The starting design is a 117-residue nanobody (VHH) modelled against a HicA family toxin from a type II toxin-antitoxin system.

Target sequence: MRQQVLSLRKKQRNTLEQLFKTPVPQGIKWTEIESLVKALGGVIKEGRGSRCKFLLNNSIACFHRPHPSPDTDKGAVESVRDWLLSIGVKP

Starting design: EVQLVESGGGLVQPGRSLTLSCAASGSTIRYSEMGWYRQAPGKQRELVAAILGEETDYADSVKGRFTISRDNAKNSIYLQMNSLRPEDTALYYCARLGFFGDGDNYWGQGTQVTVSS

All structures and all changes in binding described here are computational predictions, and none has been checked by experiment. Residues are numbered sequentially along each chain, not by an antibody scheme.

All three binding loops meet the target. In CDR1, Tyr31 rests against target Ala61 and the helix residues Asp82 and Trp83, while its backbone hydrogen-bonds to that of target Cys62. Binder Glu33 forms salt bridges with target Arg48 and Arg51. In CDR2, Leu52 lies against target Arg51, Cys62, Phe63 and His64, Glu55 hydrogen-bonds to that histidine, and Asp57 pairs with target Arg48. In CDR3, Phe99 sits among the target strand residues Val43, Ile44, Lys45, Lys53, Phe54, Leu55 and Ile60. The backbones of binder Gly98 and Phe100 hydrogen-bond to target Lys53 and Lys45, respectively.

Each candidate is built from and compared with the baseline, meaning the best design up to that point.

## Candidate 1: p.Phe100Val

The CDR3 mutation p.Phe100Val leaves the ranking essentially unchanged. Valine only grazes target Lys45, and the backbone hydrogen bond is lost. Elsewhere, binder Glu33 gains contact with target Cys62, and binder Asp57 gains a salt bridge to target Arg51. The ring at position 100 appears dispensable, but the starting design remains the baseline.

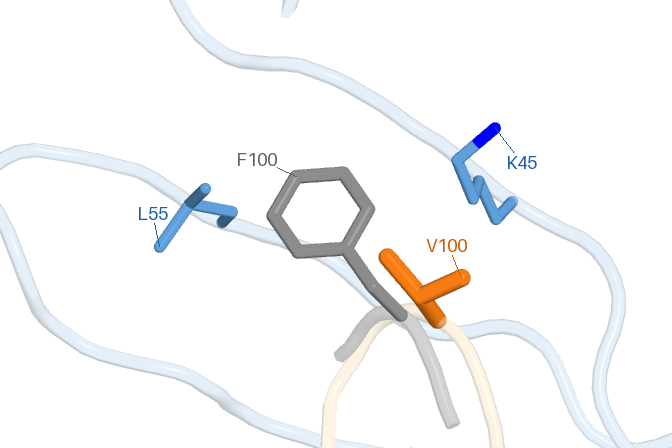
The p.Phe100Val site beside target Lys45 and Leu55, with the old side chain in gray, the new one in orange and target residues in blue. Here and below, any dashes link polar atoms that lie close in one sampled model; the text goes by what most predictions agree on, which may be fewer bonds.

## Candidate 2: p.Tyr31Pro

With p.Tyr31Pro in CDR1, the design ranks lower, and no reliable binding pose emerges. Proline has no aromatic ring to lay against target Ala61, Asp82 and Trp83. It also restricts the backbone and lacks an amide hydrogen, which may disturb the pairing with target Cys62.

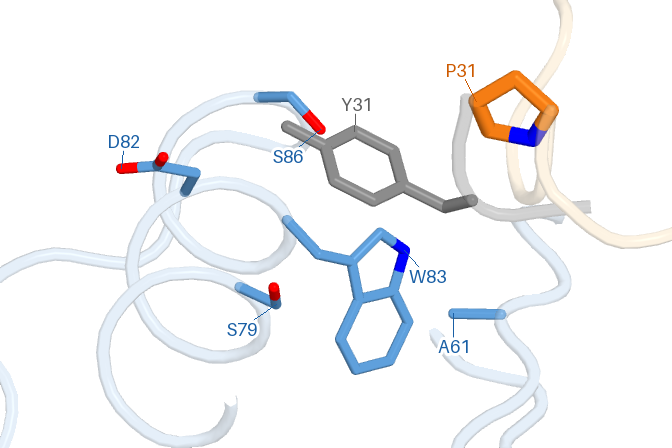
The p.Tyr31Pro variant laid onto the baseline pose, near target Ala61, Asp82 and Trp83.

## Candidate 3: p.Glu33Trp

Introducing p.Glu33Trp into CDR1 gives a candidate that is inferior by the score. Its placement is uncertain, but a bulky, neutral indole cannot replace the glutamate's salt bridges to target Arg48 and Arg51, which probably accounts for the decline.

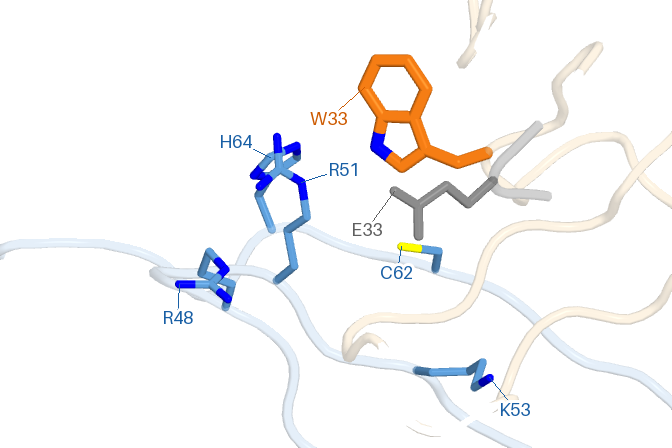
The p.Glu33Trp site with target Arg48, Arg51, Lys53, Cys62 and His64.

## Candidate 4: p.Asp57Gln, p.Gly98Tyr and p.Phe99Asp

Combining p.Asp57Gln in CDR2 with p.Gly98Tyr and p.Phe99Asp in CDR3 lowers the ranking. The complex cannot be modelled with confidence. The mutations remove a charge facing target Arg48, enlarge the glycine beside target Lys53, and put a carboxylate where a ring met target Val43, Leu55 and Ile60. Any of these could contribute, and their effects are not separated.

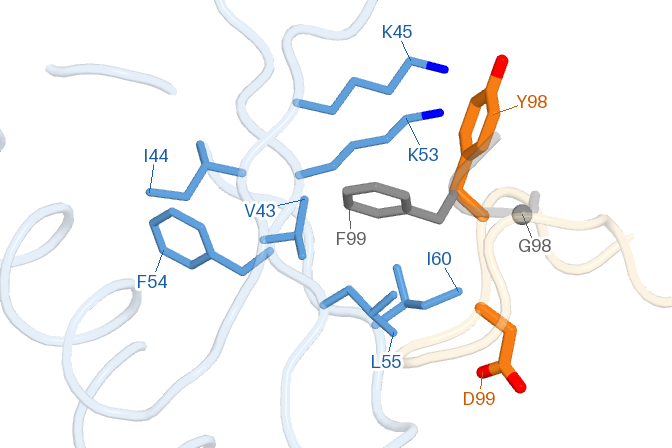
The p.Phe99Asp and p.Gly98Tyr mutations superimposed on the baseline pose, with target Val43, Lys45, Lys53, Leu55 and Ile60.

## Candidate 5: p.Phe99Leu

The modelled interface deteriorates with p.Phe99Leu in CDR3, and no dependable pose is found. Leucine is hydrophobic, but it is smaller than phenylalanine and is not flat. It probably covers less of the patch formed by target Val43, Leu55, Ile60 and the aliphatic stems of Lys45 and Lys53.

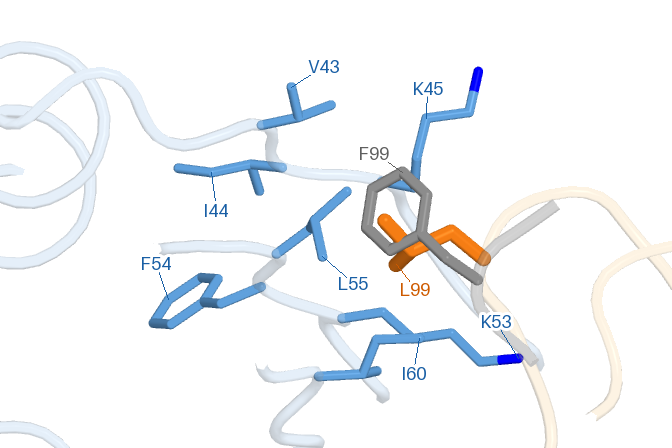
The p.Phe99Leu site among target Val43, Lys45, Lys53, Leu55 and Ile60.

## Candidate 6: p.Leu52Phe

A candidate carrying p.Leu52Phe in CDR2 ranks below the baseline. Leucine fits against target Arg51, Cys62, Phe63 and His64, whereas the variant has no well-defined placement. A larger, more rigid side chain may suit this surface less well.

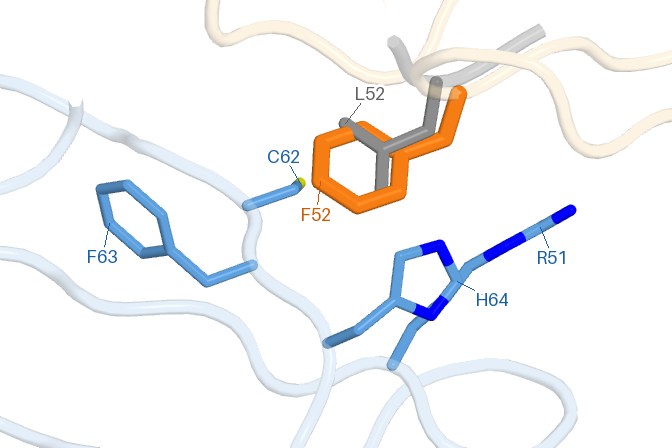
The p.Leu52Phe site with target Arg51, Cys62, Phe63 and His64.

## Candidate 7: p.Asp57Glu

By the score, p.Asp57Glu in CDR2 is about level with the baseline. The longer acid keeps the salt bridge to target Arg48 and also reaches target Arg51, lying against it and pairing with its charge. Meanwhile, binder Tyr31 loses contact with target Ala61. The extra reach brings no net predicted benefit, and the mutation is not kept.

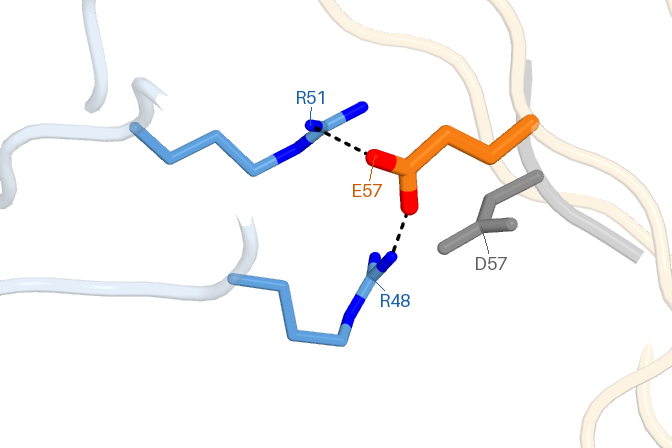
The p.Asp57Glu site with target Arg48 and Arg51.

## Candidate 8: p.Gly98Asp

The CDR3 mutation p.Gly98Asp ranks lower and leaves the binding geometry unresolved. An acid might seem a natural partner for target Lys53, but glycine engages that lysine through its backbone. Adding a side chain may crowd the site or alter the loop shape that presents binder Phe99.

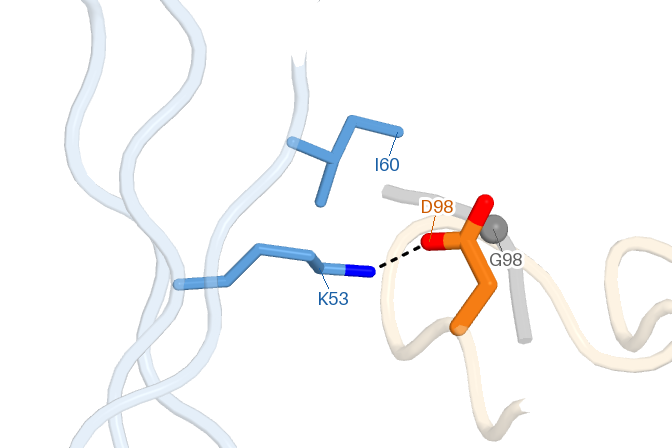
The p.Gly98Asp site with target Lys53 and Ile60.

## Candidate 9: p.Tyr31Phe

With p.Tyr31Phe in CDR1, the modelled interface improves greatly, and this candidate becomes the baseline. The residue keeps its contacts with target Ala61, Asp82 and Trp83 and its backbone bond to Cys62, and now also touches target Phe63. Binder Arg30 gains contact with target Asp82.

The two side chains differ only by a hydroxyl group. Burying a hydroxyl without a good hydrogen-bond partner is costly, so its removal plausibly lets the ring settle better between the target's strand and helix.

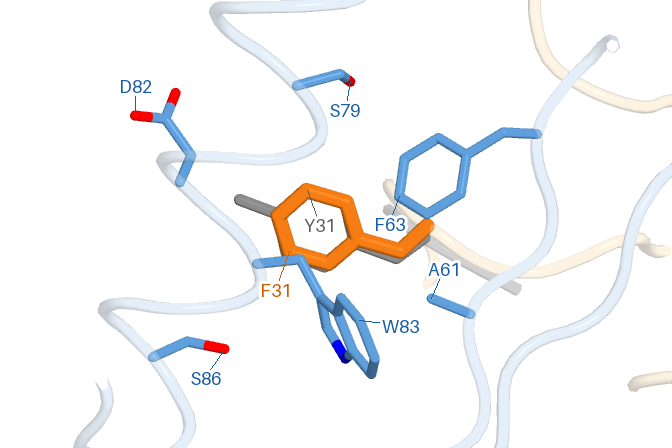
The p.Tyr31Phe site with target Ala61, Phe63, Asp82 and Trp83.

## Candidate 10: p.Leu52Phe

Applied to the baseline containing Phe31, p.Leu52Phe is again inferior by the score. This time a pose is obtained, in which phenylalanine meets the same target residues as leucine: Arg51, Cys62, Phe63 and His64. Binder Glu55 even gains a salt bridge to target Arg51. The contacts do not explain the decline, but leucine is favored in both backgrounds.

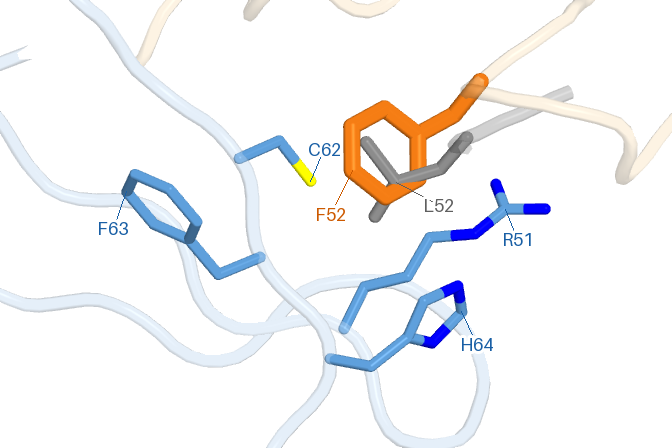
The p.Leu52Phe site in the Phe31 design, with target Arg51, Cys62, Phe63 and His64.

## Candidate 11: p.Phe31Arg, p.Ala50Trp and p.Asp57Tyr

Together, p.Phe31Arg in CDR1 and p.Ala50Trp and p.Asp57Tyr in CDR2 rank far lower. No trustworthy complex is predicted. Arginine brings a charge to the ring's site beside target Trp83, and tryptophan adds bulk where alanine just reached target Arg48. Tyrosine removes an acid that, in this baseline, pairs with both target Arg48 and Arg51. Each is a plausible liability, and none can be singled out.

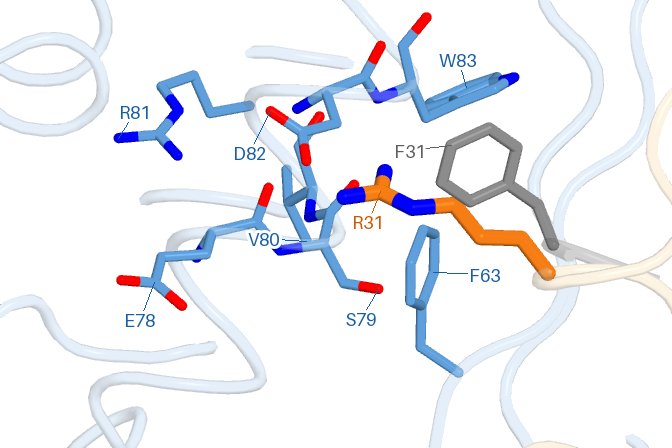
The p.Phe31Arg mutation laid onto the baseline pose, with target Phe63, Ser79, Asp82 and Trp83.

## Candidate 12: p.Leu97Tyr

The candidate with p.Leu97Tyr in CDR3 ranks higher and is carried forward. Leucine makes only marginal contact with target Arg48, and tyrosine has no persistent target partner, so direct contacts do not account for the gain. An effect on the shape or support of the loop is possible.

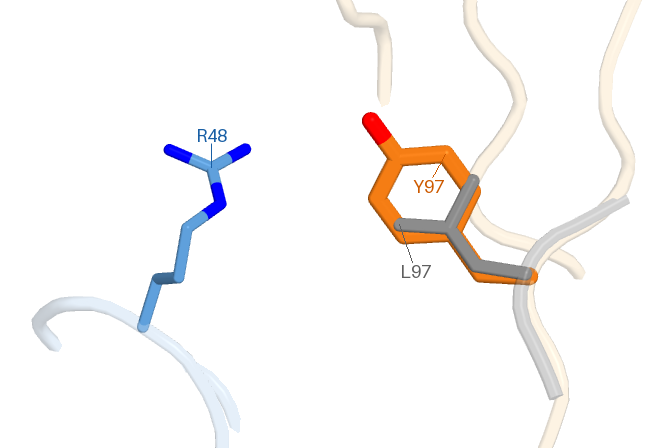
The p.Leu97Tyr site with target Arg48.

## Candidate 13: p.Phe99Arg

On introducing p.Phe99Arg into CDR3, the modelled interface deteriorates sharply, and the binder can no longer be placed reliably. Arginine would bring a positive charge close to target Lys45 and Lys53 while giving up the ring's fit against target Val43, Leu55 and Ile60. Alongside the leucine result, this suggests that both shape and nonpolar character matter here.

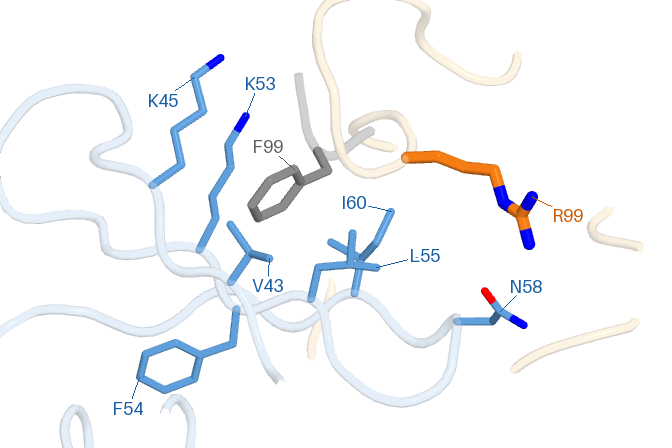
The p.Phe99Arg variant superimposed on the baseline pose, with target Val43, Lys45, Lys53, Leu55 and Ile60.

## Candidate 14: p.Phe31Leu

The CDR1 mutation p.Phe31Leu is far inferior by the score and yields no convincing pose. Leucine preserves hydrophobicity, but probably cannot reproduce the broad, flat surface that phenylalanine offers to target Ala61, Phe63, Asp82 and Trp83.

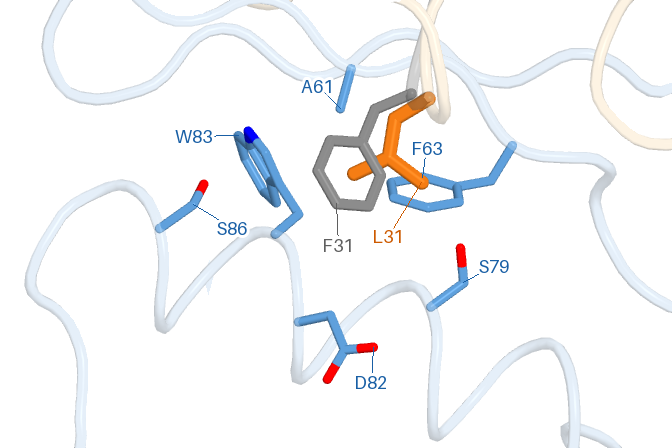
The p.Phe31Leu variant laid onto the baseline pose, with target Ala61, Phe63, Asp82 and Trp83.

## Candidate 15: p.Ser32Asn

Adding p.Ser32Asn in CDR1 improves the modelled interface, and the mutation joins the baseline. Serine has no consistent contact with the target, whereas asparagine hydrogen-bonds to the backbone of target Ile60. The longer side chain appears to span a gap, adding a link to the strand already engaged by the backbone of binder Phe31.

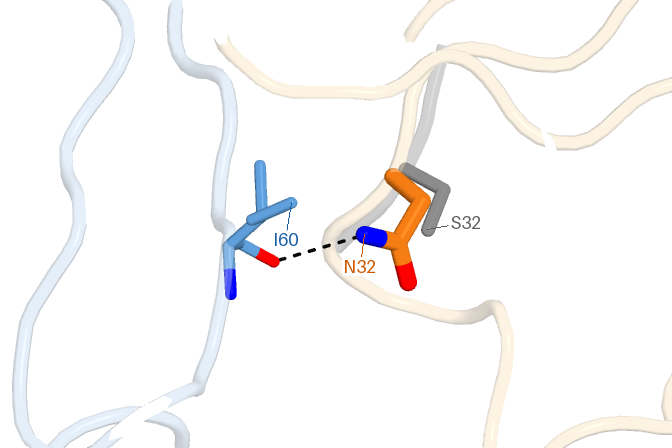
The p.Ser32Asn site with target Ile60.

## Candidate 16: p.Ala50Glu, p.Thr56Pro and p.Asp57Gln

The CDR2 combination of p.Ala50Glu, p.Thr56Pro and p.Asp57Gln is superior by the score, and all three mutations are retained. Where alanine scarcely reached target Arg48, Glu50 forms salt bridges with both Arg48 and Arg51. Binder position 57 exchanges its salt bridges to those arginines for a hydrogen bond to Arg48, and binder Glu33 loses its bridge to Arg48. Position 56 has no stable target contact before or after.

The arginine pair may be better served by an acid at position 50 than at 57, and proline may stiffen the loop. The gain, however, can only be assigned to the set.

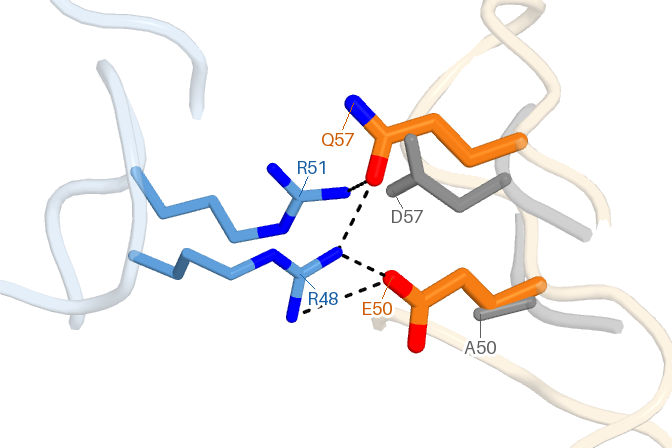
The p.Asp57Gln and p.Ala50Glu sites with target Arg48 and Arg51.

## Candidate 17: p.Phe31Ile

With p.Phe31Ile in CDR1, the design ranks far below the baseline, and its position on the target is uncertain. Baseline Phe31 contacts target Ala61, Asp82 and Trp83 and pairs with the Cys62 backbone. Isoleucine, like leucine, probably lacks the reach and flat face to fill that site.

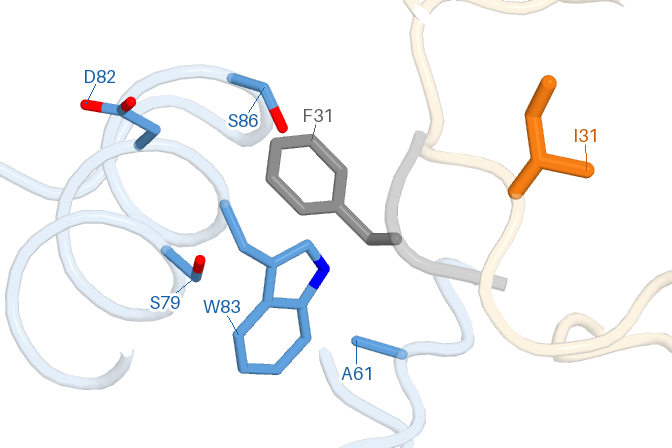
The p.Phe31Ile variant superimposed on the baseline pose, with target Ala61, Asp82 and Trp83.

## The final design and what the target favors

Candidate 16 is the best design overall and ranks far higher than the start. It carries p.Tyr31Phe, p.Ser32Asn, p.Ala50Glu, p.Thr56Pro, p.Asp57Gln and p.Leu97Tyr, and its interface is predicted with confidence.

Final design: EVQLVESGGGLVQPGRSLTLSCAASGSTIRFNEMGWYRQAPGKQRELVAEILGEEPQYADSVKGRFTISRDNAKNSIYLQMNSLRPEDTALYYCARYGFFGDGDNYWGQGTQVTVSS

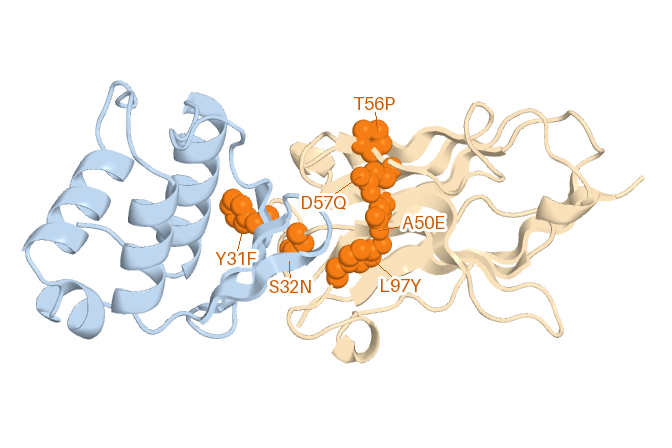
The whole final complex, with the target in pale blue, the binder in pale orange and side chains that differ from the start as orange spheres.

The predictions favor two phenylalanine anchors on the binder: Phe31 beside target Ala61, Asp82 and Trp83, and Phe99 on the strand surface around target Val43, Leu55 and Ile60. Leucine is preferred to phenylalanine at binder position 52, against target Phe63 and His64.

Around these, the models favor polar groups matched to the target's charges and backbone. Binder Glu33, Glu50 and Gln57 engage the target's Arg48 and Arg51 pair, binder Arg30 forms a salt bridge with target Asp82, and binder Asn32 reaches the target backbone at Ile60. Glycine suits position 98, where the contact runs through the backbone. Position 100 tolerates valine, and tyrosine is favored over leucine at 97 despite having no lasting target contact.

The predictions argue against leucine, isoleucine, proline or a ring hydroxyl at position 31, and against leucine or arginine at 99. They also disfavor an aspartate at 98, and a bulky neutral ring in place of the acid at 33 that faces the target's arginines.